Mutations in an antibody Fv against a bacterial VOC family protein

The target was a bacterial VOC family protein: MAVLNPYLNFQDNCMEAFDFYKSVFGGEFAMLMRFSEMPPEHPCDPSEKDKIMHVALPIGQSVLMGSDSPKEMDKVQTGNNFSISISTDSNGQADEYFKGLSQGGTVIMPMGDAFWGSYFGMCRDKFGVNWMISHDKRSA

The starting antibody Fv was: VH: QVQLQESGAGLVKPSETLSLTCGVAGGSISGYWWSWIRQPPGKGLEWIGEITSSEATFYNPSLKSRVTISVDTSKSQFSLKLSSVTAADTAVYYCAREDVIEQTPYILAYWGQGTLVTVSS VL: DIQMTQSPSILSASVGDRVTITCRASQSIYRNLAWYQQKPGKAPTLVIYDASKLQSGVPSRFSGTESGTEFTLTISSLQPDDFATYYCQQYYDLHYTFGQGTKLEIK

Predicted complex (target, then binder):
């Protein structure tokens, strides 16, 4: 069965971002690889040795992933045409995730009861990533 | 225009529990986050903690073991309990509503008038 | 905890003076800083949020700026009503902290 996992691109602050996400969601990194750890046949630029080639943070049955963009790639830009949606186990967990993610960022829609029956909110975090946080009481 | 009013006993004996209620008028208690802040006489402000509309709580680590904040939406009230008080807990206690202003997260925008609680035998 | 350090603790000034109050955060808080005014016997009132934005109803003589971890509240021409105690407050972290206050007094 196929699984969808978000992959985030950063200019040079992926480690800072994933330390932040770990502080909000908990858990441990399943993978963390710097460019300096690539095989010898793919040597890295010394100026990029500490950049993150790949990081993975399991969240429930999904995995949040990310990397720093090598200098040869186009400049990273943030957008508003997608969001990462998180379904939570309770309204309390939703508030905890929302407070954590929105600190240093922007509240787009405060947490509250939506007309379709979910407890729902929207924010943009301090790294420019858009989030939707929800809890559906029927799933509890 | 939202109005906040603190109430409760103004005198509490050492080792007992300080208990205050904030009544909310002129607005909904649902959909907002609510804080307690205190100020010892002649001193600065100390944030005690907050409660969200879903009753999640966040407390000042220095007070966490003694603090309980709760909400009663049917009465449009939220409450503070601080256990095992000493003279150091003598302060003016304020309640406040946290607002999102121009997308800026949860700012202490509206404060009650404050109520003095004295801890004395 | 994010420590907020204000200076000076007491500032003496005359009506018409330009005054500056400084607040320094112990780590980066970006723009997540508010300034409050508190008059004797009264609750604090919000003056500045997001480091530099004026709250509705606040006179334009108040302004806020930031540089790194240093934040400044400026009153361009002090009025009698401005003599009060001023507090900065960070709301970047999960729990909020205030500076220790700056009392602005008549010289």
């Amino acid at each position: 069965m196929a699984v969808l996992n978000p992959y985030l691109n950063f200019q040079d602050n992926c480690m800072e971002a994933f330390d932040f996400y770990k502080s909000v969601f908990g858990g441990e990194f399943a993978m963390l690889m710097r460019f300096s750890e690539m095989p010898p046949e793919h040597p890295c630029d010394p100026s990029e040795k500490d950049k993150i080639m790949h990081v993975a943070l399991p969240i429930g049955q999904s995995v949040l992933m990310g990397s720093d963009s090598p200098k040869e790639m186009d400049k990273v830009q943030t957008g508003n045409n997608f969001s990462i949606s998180i379904s939570t186990d309770s309204n309390g967990q939703a508030d905890e995730y929302f407070k954590g993610l929105s600190q240093g960022g922007t509240v787009i829609m405060p947490m509250g009861d939506a007309f379709w029956g979910s407890y729902f909110g929207m924010c943009r975090d301090k790294f420019g990533v858009n989030w939707m946080i929800s809890h559906d009481k029927r799933s509890a | 225009q939202v109005q906040l009013q603190e109430s409760g006993a103004g005198l509490v004996k050492p080792s007992e529990t300080l208990s205050l209620t904030c009544g909310v008028a002129g607005g909904s208690i649902s959909g907002y986050w609510w804080s307690w802040i205190r100020q010892p006489p002649g001193k600065g402000l100390e944030w005690i903690g907050e409660i969200t509309s879903s009753e999640a709580t966040f407390y000042n680590p220095s007070l966490k073991s003694r603090v309980t904040i709760s909400v009663d939406t049917s009465k449009s009230q939220f409450s503070l309990k601080l256990s095992s008080v000493t003279a150091a807990d003598t302060a003016v206690y304020y309640c406040a509503r946290e607002d999102v202003i121009e997308q800026t997260p949860y700012i202490l925008a509206y404060w009650g008038q404050g109520t003095l609680v004295t801890v004395s035998s | 905890d994010i420590q907020m350090t204000q200076s000076p603790s007491i500032l003496s000034a005359s009506v018409g003076d330009r005054v500056t109050i400084t607040c320094r955060a112990s780590q980066s808080i970006y723009r997540n800083l508010a300034w409050y005014q508190q008059k004797p016997g009264k609750a604090p009132t919000l003056v500045i949020y997001d480091a530099s934005k004026l709250q509705s109803g606040v006179p334009s003589r108040f302004s806020g700026t930031e540089s790194g971890t240093e934040f400044t509240l400026t009153i361009s021409s002090l009025q009698p009503d401005d003599f009060a105690t001023y507090y900065c407050q960070q709301y970047y972290d999960l729990h909020y902290t205030f500076g220790q206050g700056t009392k602005l007094e008549i010289k």

The site centred on a target helix carrying Asp95 and Lys99, the loop after it and a strand containing Thr106 and Val107, with Glu16, Tyr119 and Lys126 also involved. The heavy chain (HC) met the helix and strand, while the light chain (LC) reached Lys99, Gly104, Lys126 and Glu16. Antibody residues are labelled HC or LC and numbered sequentially along each chain. All structures and binding effects were model predictions, so experiments might show something different.

The first step, LC Y92E, made for a better predicted binder. In CDR-L3, the tyrosine had rested against target Gly104 and Lys126 and hydrogen-bonded to the lysine. Glutamate formed a salt bridge with Lys126 instead, and this pairing of charges probably explained the gain. LC Tyr30 also picked up contact with target Gly104, and HC Gln103 gained a hydrogen bond to the backbone of target Val107. This variant became the parent, the design on which further mutations were made.

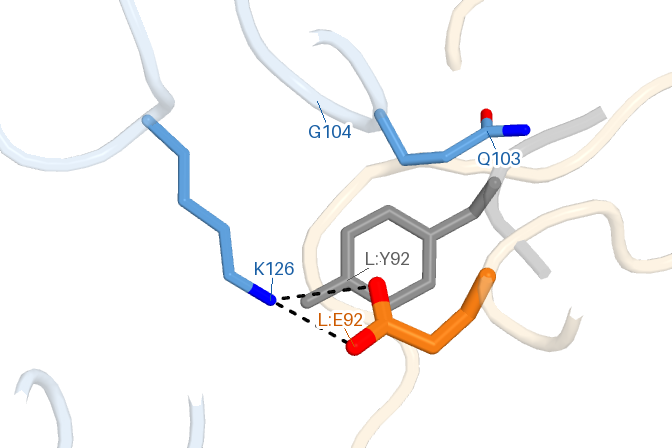
LC Y92E is shown with target Gln103, Gly104 and Lys126, with the old side chain in gray, the new one in orange and the target residues in blue. Dashes in these pictures mark polar contacts in a single prediction; the text goes by what most predictions agree on, which may be fewer bonds.

LC Y96W, in CDR-L3, had a neutral influence on modelled binding. Tryptophan lay against target Lys99 as tyrosine had, so either aromatic ring seemed able to do that job. LC Asn32 and LC Tyr91 lost their contacts with target Gln103 at no evident net cost. The parent was kept.

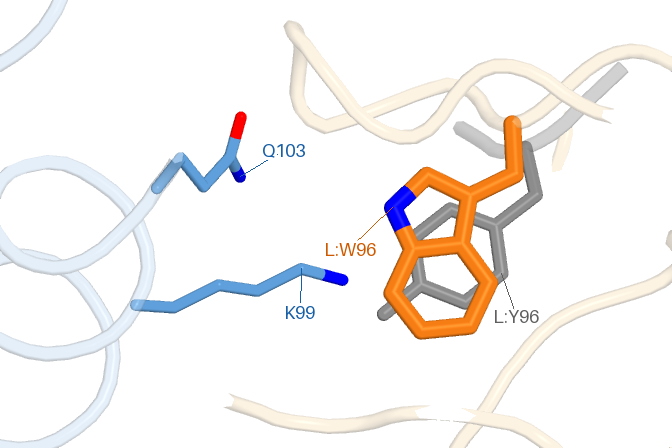
LC Y96W is shown with target Lys99 and Gln103.

Variant HC Y106Q showed a loss in predicted affinity. This CDR-H3 tyrosine had packed against target Phe98 and Lys99 on the helix, and with glutamine the antibody could not be placed with confidence. A flexible polar side chain probably made a poor substitute for the broad face of the ring. The tyrosine stayed.

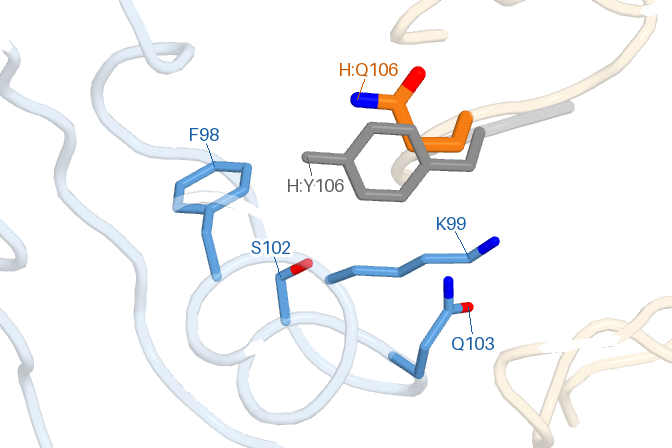
HC Y106Q is shown with target Phe98, Lys99, Ser102 and Gln103.

Together, HC T52N and LC N32D made for a far worse predicted binder and were dropped. HC Thr52 had touched and hydrogen-bonded to target Asp95, while LC Asn32 had contacted target Gln103 and bonded to the backbone of Gly104. No reliable complex emerged for the variant. A new negative charge beside that backbone may have been unwelcome, but the effects of the two mutations could not be separated.

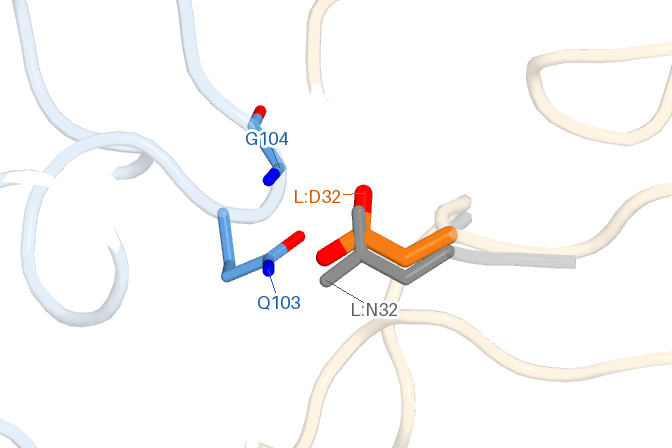
LC N32D is shown near target Gln103 and Gly104, with the variant laid onto the parent's pose.

HC P105H, in CDR-H3, strongly disfavored computed binding. Proline had nestled against target Ser102 and Val107, whereas histidine left the binding geometry uncertain. Proline is compact and restricts the backbone, so a larger, more polar ring could have disturbed both the fit and the shape of the loop. The parent was unchanged.

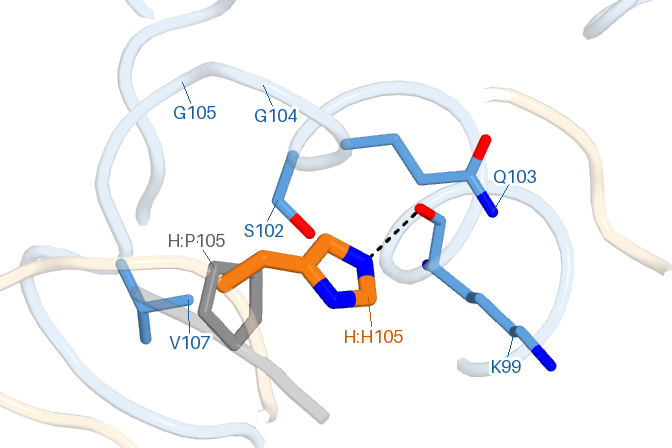
HC P105H is shown with target Lys99, Ser102 to Gly105, and Val107.

Variant LC Y91Q showed essentially no change in predicted affinity and was not adopted. Both residues hydrogen-bonded to target Gln103 through their own backbone. A main-chain contact can survive a change of side chain, which probably explained the tolerance at this CDR-L3 position.

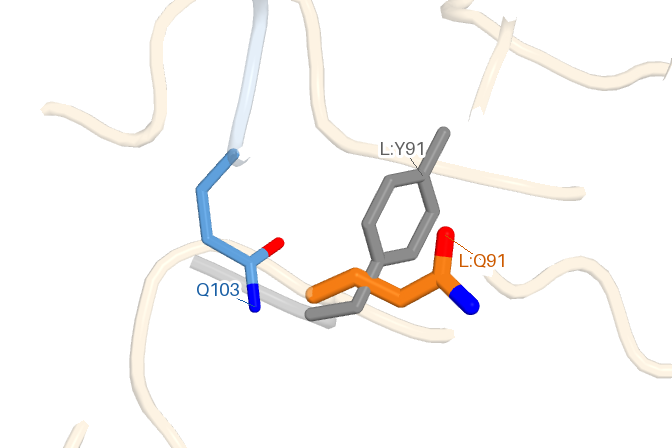
LC Y91Q is shown with target Gln103.

The next step paired LC Y30D with LC L94D and gave a much poorer modelled binder. LC Tyr30 in CDR-L1 had lain against target Gly104 and Lys126 and bonded to the latter's backbone, and LC Leu94 in CDR-L3 had leaned on target Lys99. The variant had no dependable bound arrangement and was set aside. Although both positions were near lysines, short charged side chains may have been unable to replace the packing. Neither mutation was tried alone.

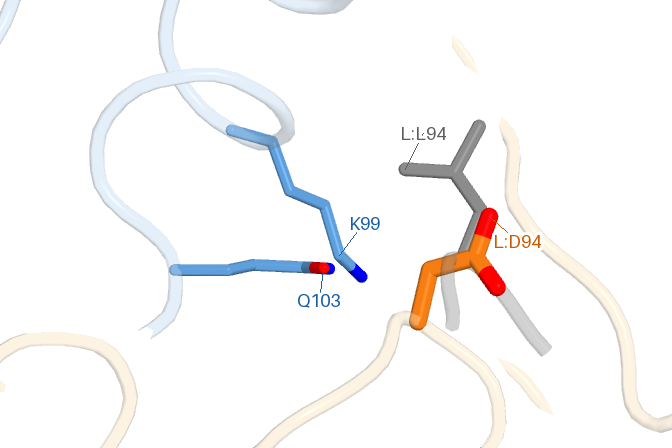
LC L94D is shown with target Lys99 and Gln103.

HC S54V combined with HC Y106Q heavily disfavored predicted binding. HC Ser54 in CDR-H2 had touched target Asn91 and Tyr119 and hydrogen-bonded to Asp95, and HC Tyr106 had lain on target Phe98 and Lys99. The new contacts could not be established. The pair fared worse than HC Y106Q alone, suggesting that valine, which is branched and lacks a hydroxyl, added harm of its own. Neither mutation was kept.

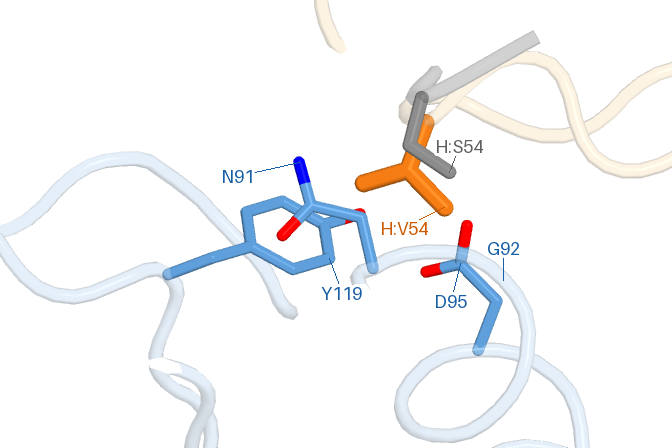
HC S54V is shown near target Asn91, Gly92, Asp95 and Tyr119, with the variant laid onto the parent's pose.

Variant HC S53L suffered a large loss in computed affinity and was discarded. The CDR-H2 serine had hydrogen-bonded to target Tyr119, and the leucine variant found no convincing placement. Leucine both removed the hydroxyl and added bulk, so crowding was at least as plausible a cause as the missing bond.

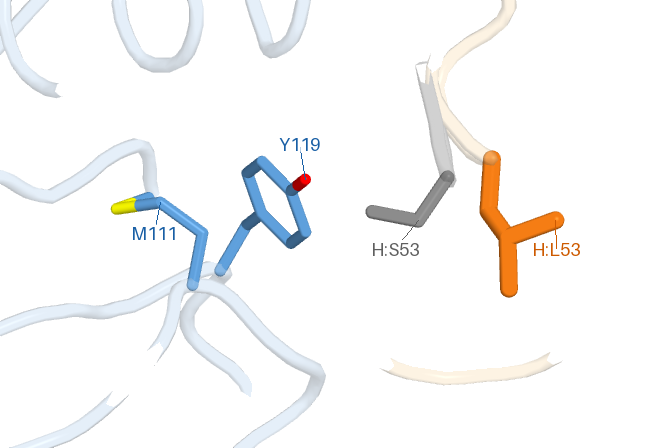
HC S53L is shown with target Met111 and Tyr119.

Against the target, HC V100N made for a far worse predicted binder. This CDR-H3 valine had made a hydrophobic contact with target Val107, and with asparagine the model settled on no trustworthy complex. The two side chains are similar in size, so the likely problem was a polar amide facing a nonpolar surface. Valine was retained.

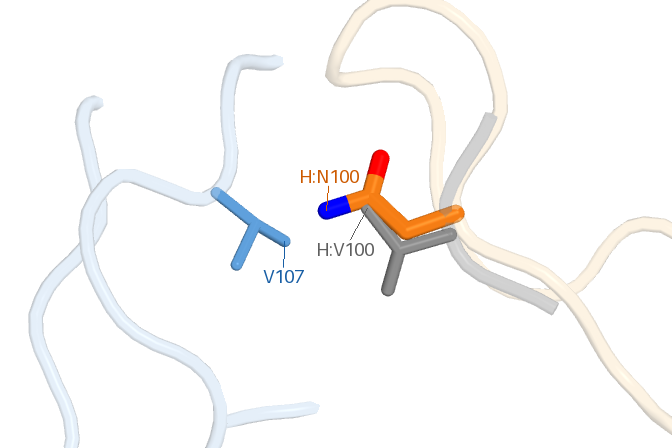
HC V100N is shown with target Val107.

HC P105Y together with LC R31T sharply disfavored modelled binding, and the parent stood. HC Pro105 had fitted against target Ser102 and Val107, and LC Arg31 in CDR-L1 had hydrogen-bonded to the backbone of target Gly104. How the variant would sit was unclear. The result agreed with the earlier sign that a large ring did not suit HC position 105, although removing the arginine could also have contributed.

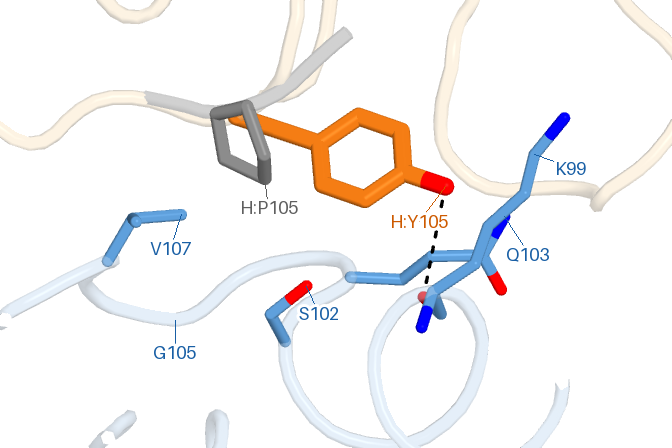
HC P105Y is shown with target Lys99, Ser102, Gln103, Gly105 and Val107.

Variant HC Q103D showed a steep fall in predicted affinity and was not carried forward. The CDR-H3 glutamine had run alongside the target strand, touching Thr106 and bonding to the Val107 backbone through both its main chain and its side chain. Aspartate yielded no credible docking. It is shorter, charged and unable to donate a side-chain hydrogen bond, which probably made it a poor match for the strand edge.

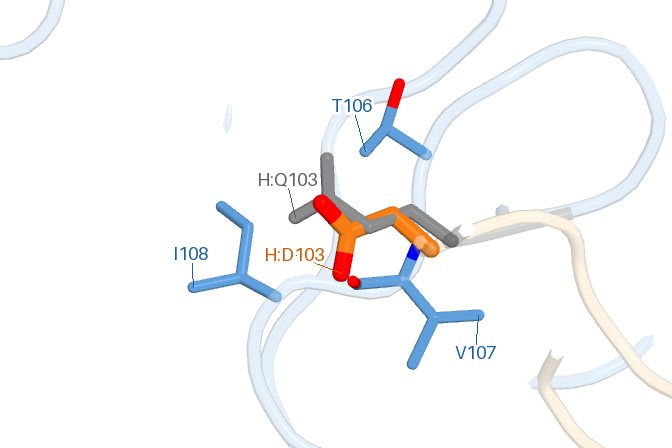
HC Q103D is shown with target Thr106, Val107 and Ile108.

HC T52R, in CDR-H2, made for a far better predicted binder and became the parent. Threonine had touched and hydrogen-bonded to target Asp95. Arginine kept the packing, formed a salt bridge with Asp95 and reached on to hydrogen-bond with target Tyr119 and the backbone of Met111. Its length and its charged, donor-rich tip seemed well matched to this patch.

Elsewhere, HC Ala56 gained contact with target Gly92, and target Lys99 gained packing from HC Phe58 and a salt bridge from HC Glu98. HC Ser53 and HC Ser54 lost their contacts with target Tyr119, and HC Tyr106 lost target Phe98, so those interactions appeared dispensable once arginine was present.

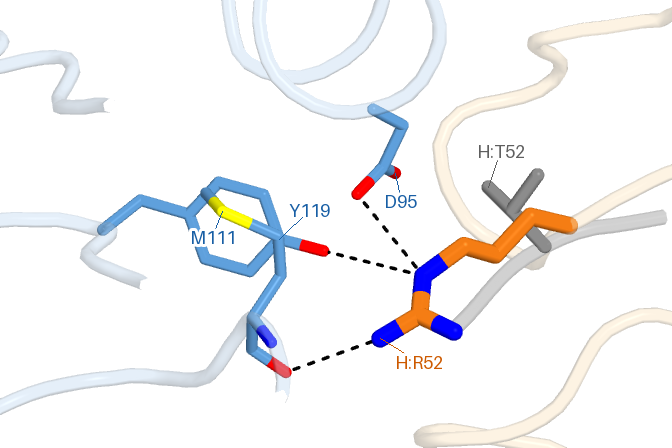
HC T52R is shown with target Asp95, Met111 and Tyr119.

HC E98Q together with LC E92Y, which restored the original tyrosine, favored predicted binding, and the pair was carried forward. In CDR-H3, HC Gln98 replaced the salt bridge to target Lys99 with a hydrogen bond. LC Tyr92 gave up the salt bridge to target Lys126 but kept the packing and backbone hydrogen bond there, and added a hydrogen bond to target Glu16. Meanwhile LC Tyr30 lost its bond to target Glu16, and LC Tyr96 its bond to target Lys99.

Since HC Glu50 already paired with target Lys99, a neutral partner may have served that lysine better than another acid. Neither mutation was isolated in this parent, however, so the step did not show that tyrosine was preferable to glutamate at LC position 92.

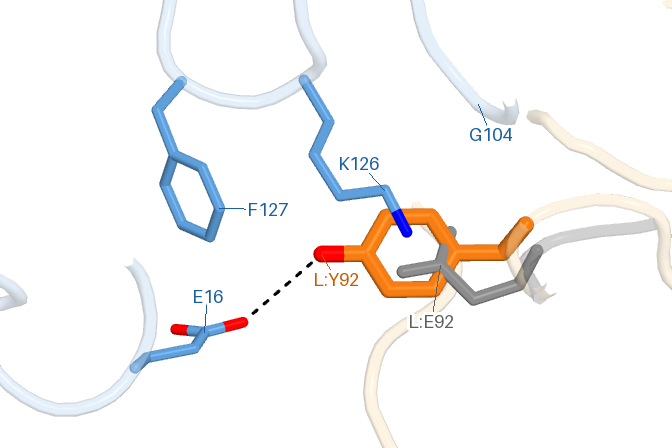
LC E92Y is shown with target Glu16, Gly104, Lys126 and Phe127.

Variant HC Q103W showed a loss in computed affinity and was set aside. Tryptophan preserved the main-chain hydrogen bond with target Val107 but no longer lay against Thr106, and a new contact between HC Tyr106 and target Val107 did not make up the difference. Taken with the aspartate result, this suggested that the slender, neutral glutamine fitted the strand better than either a short acid or a bulky ring.

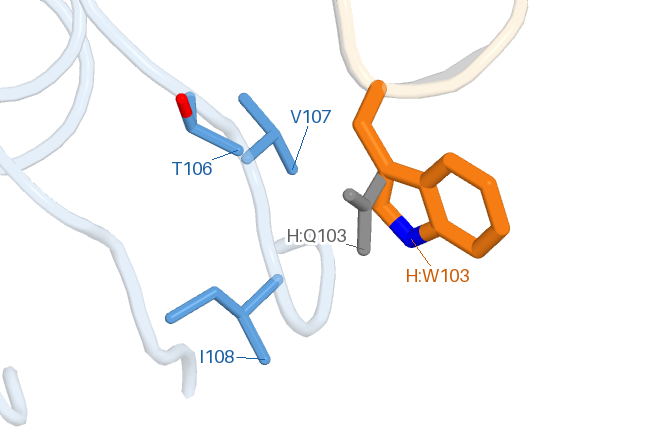
HC Q103W is shown with target Thr106, Val107 and Ile108.

HC Y106H made for a worse modelled binder and was not kept. In this parent the tyrosine packed against target Lys99, Ser102 and Gln103 and hydrogen-bonded to Ser102. Histidine retained the hydrogen bond and the other contacts but lost the packing on Ser102. As with glutamine earlier, the likely shortfall was the surface that the larger ring had provided.

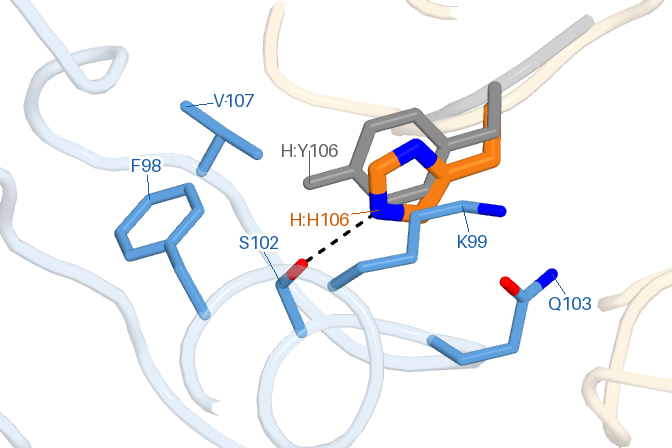
HC Y106H is shown with target Phe98, Lys99, Ser102, Gln103 and Val107.

The best design overall carried HC T52R and HC E98Q, with the LC back at its starting sequence. It was predicted to bind far better than the starting Fv, and its interface was modelled with confidence. Its sequence was: VH: QVQLQESGAGLVKPSETLSLTCGVAGGSISGYWWSWIRQPPGKGLEWIGEIRSSEATFYNPSLKSRVTISVDTSKSQFSLKLSSVTAADTAVYYCARQDVIEQTPYILAYWGQGTLVTVSS VL: DIQMTQSPSILSASVGDRVTITCRASQSIYRNLAWYQQKPGKAPTLVIYDASKLQSGVPSRFSGTESGTEFTLTISSLQPDDFATYYCQQYYDLHYTFGQGTKLEIK

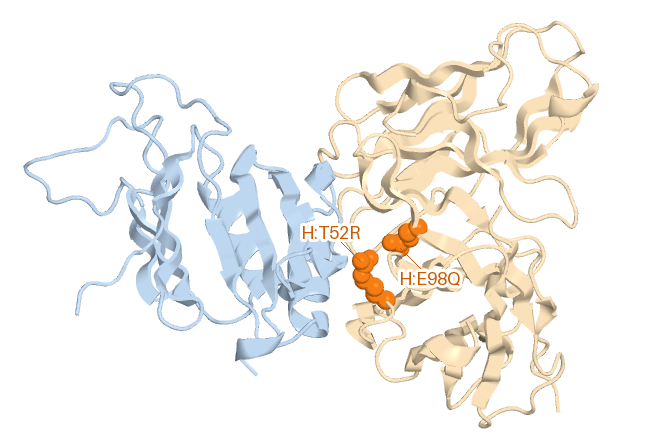
The whole final complex is shown with the target in pale blue, the antibody in pale orange and the side chains changed by HC T52R and HC E98Q as orange spheres.

The predictions favored a binder that gripped the target helix at Asp95 and Lys99. The clearest gain came from a long, positive side chain at HC position 52, where arginine linked target Asp95, Tyr119 and the Met111 backbone, with small serines beside it at HC positions 53 and 54. Target Lys99 was best served by a mixed setting: a negative charge from HC Glu50, a neutral hydrogen bond from HC Gln98, and packing from HC Trp33, HC Phe58, HC Tyr106 and LC Leu94.

Along the target loop and strand, the predictions favored nonpolar HC Val100, neutral HC Gln103, compact HC Pro105 and the full aromatic ring of HC Tyr106. CDR-L3 offered more freedom, since LC position 91 accepted glutamine, LC position 96 accepted tryptophan, and LC position 92 engaged target Lys126 with either glutamate or tyrosine. The changes to avoid were added bulk at HC positions 53, 103 and 105, a polar residue at HC position 100, an acid at HC position 103 and a smaller side chain at HC position 106. Aspartates at LC positions 30, 32 and 94 also looked unpromising, though they were only tried in paired mutations.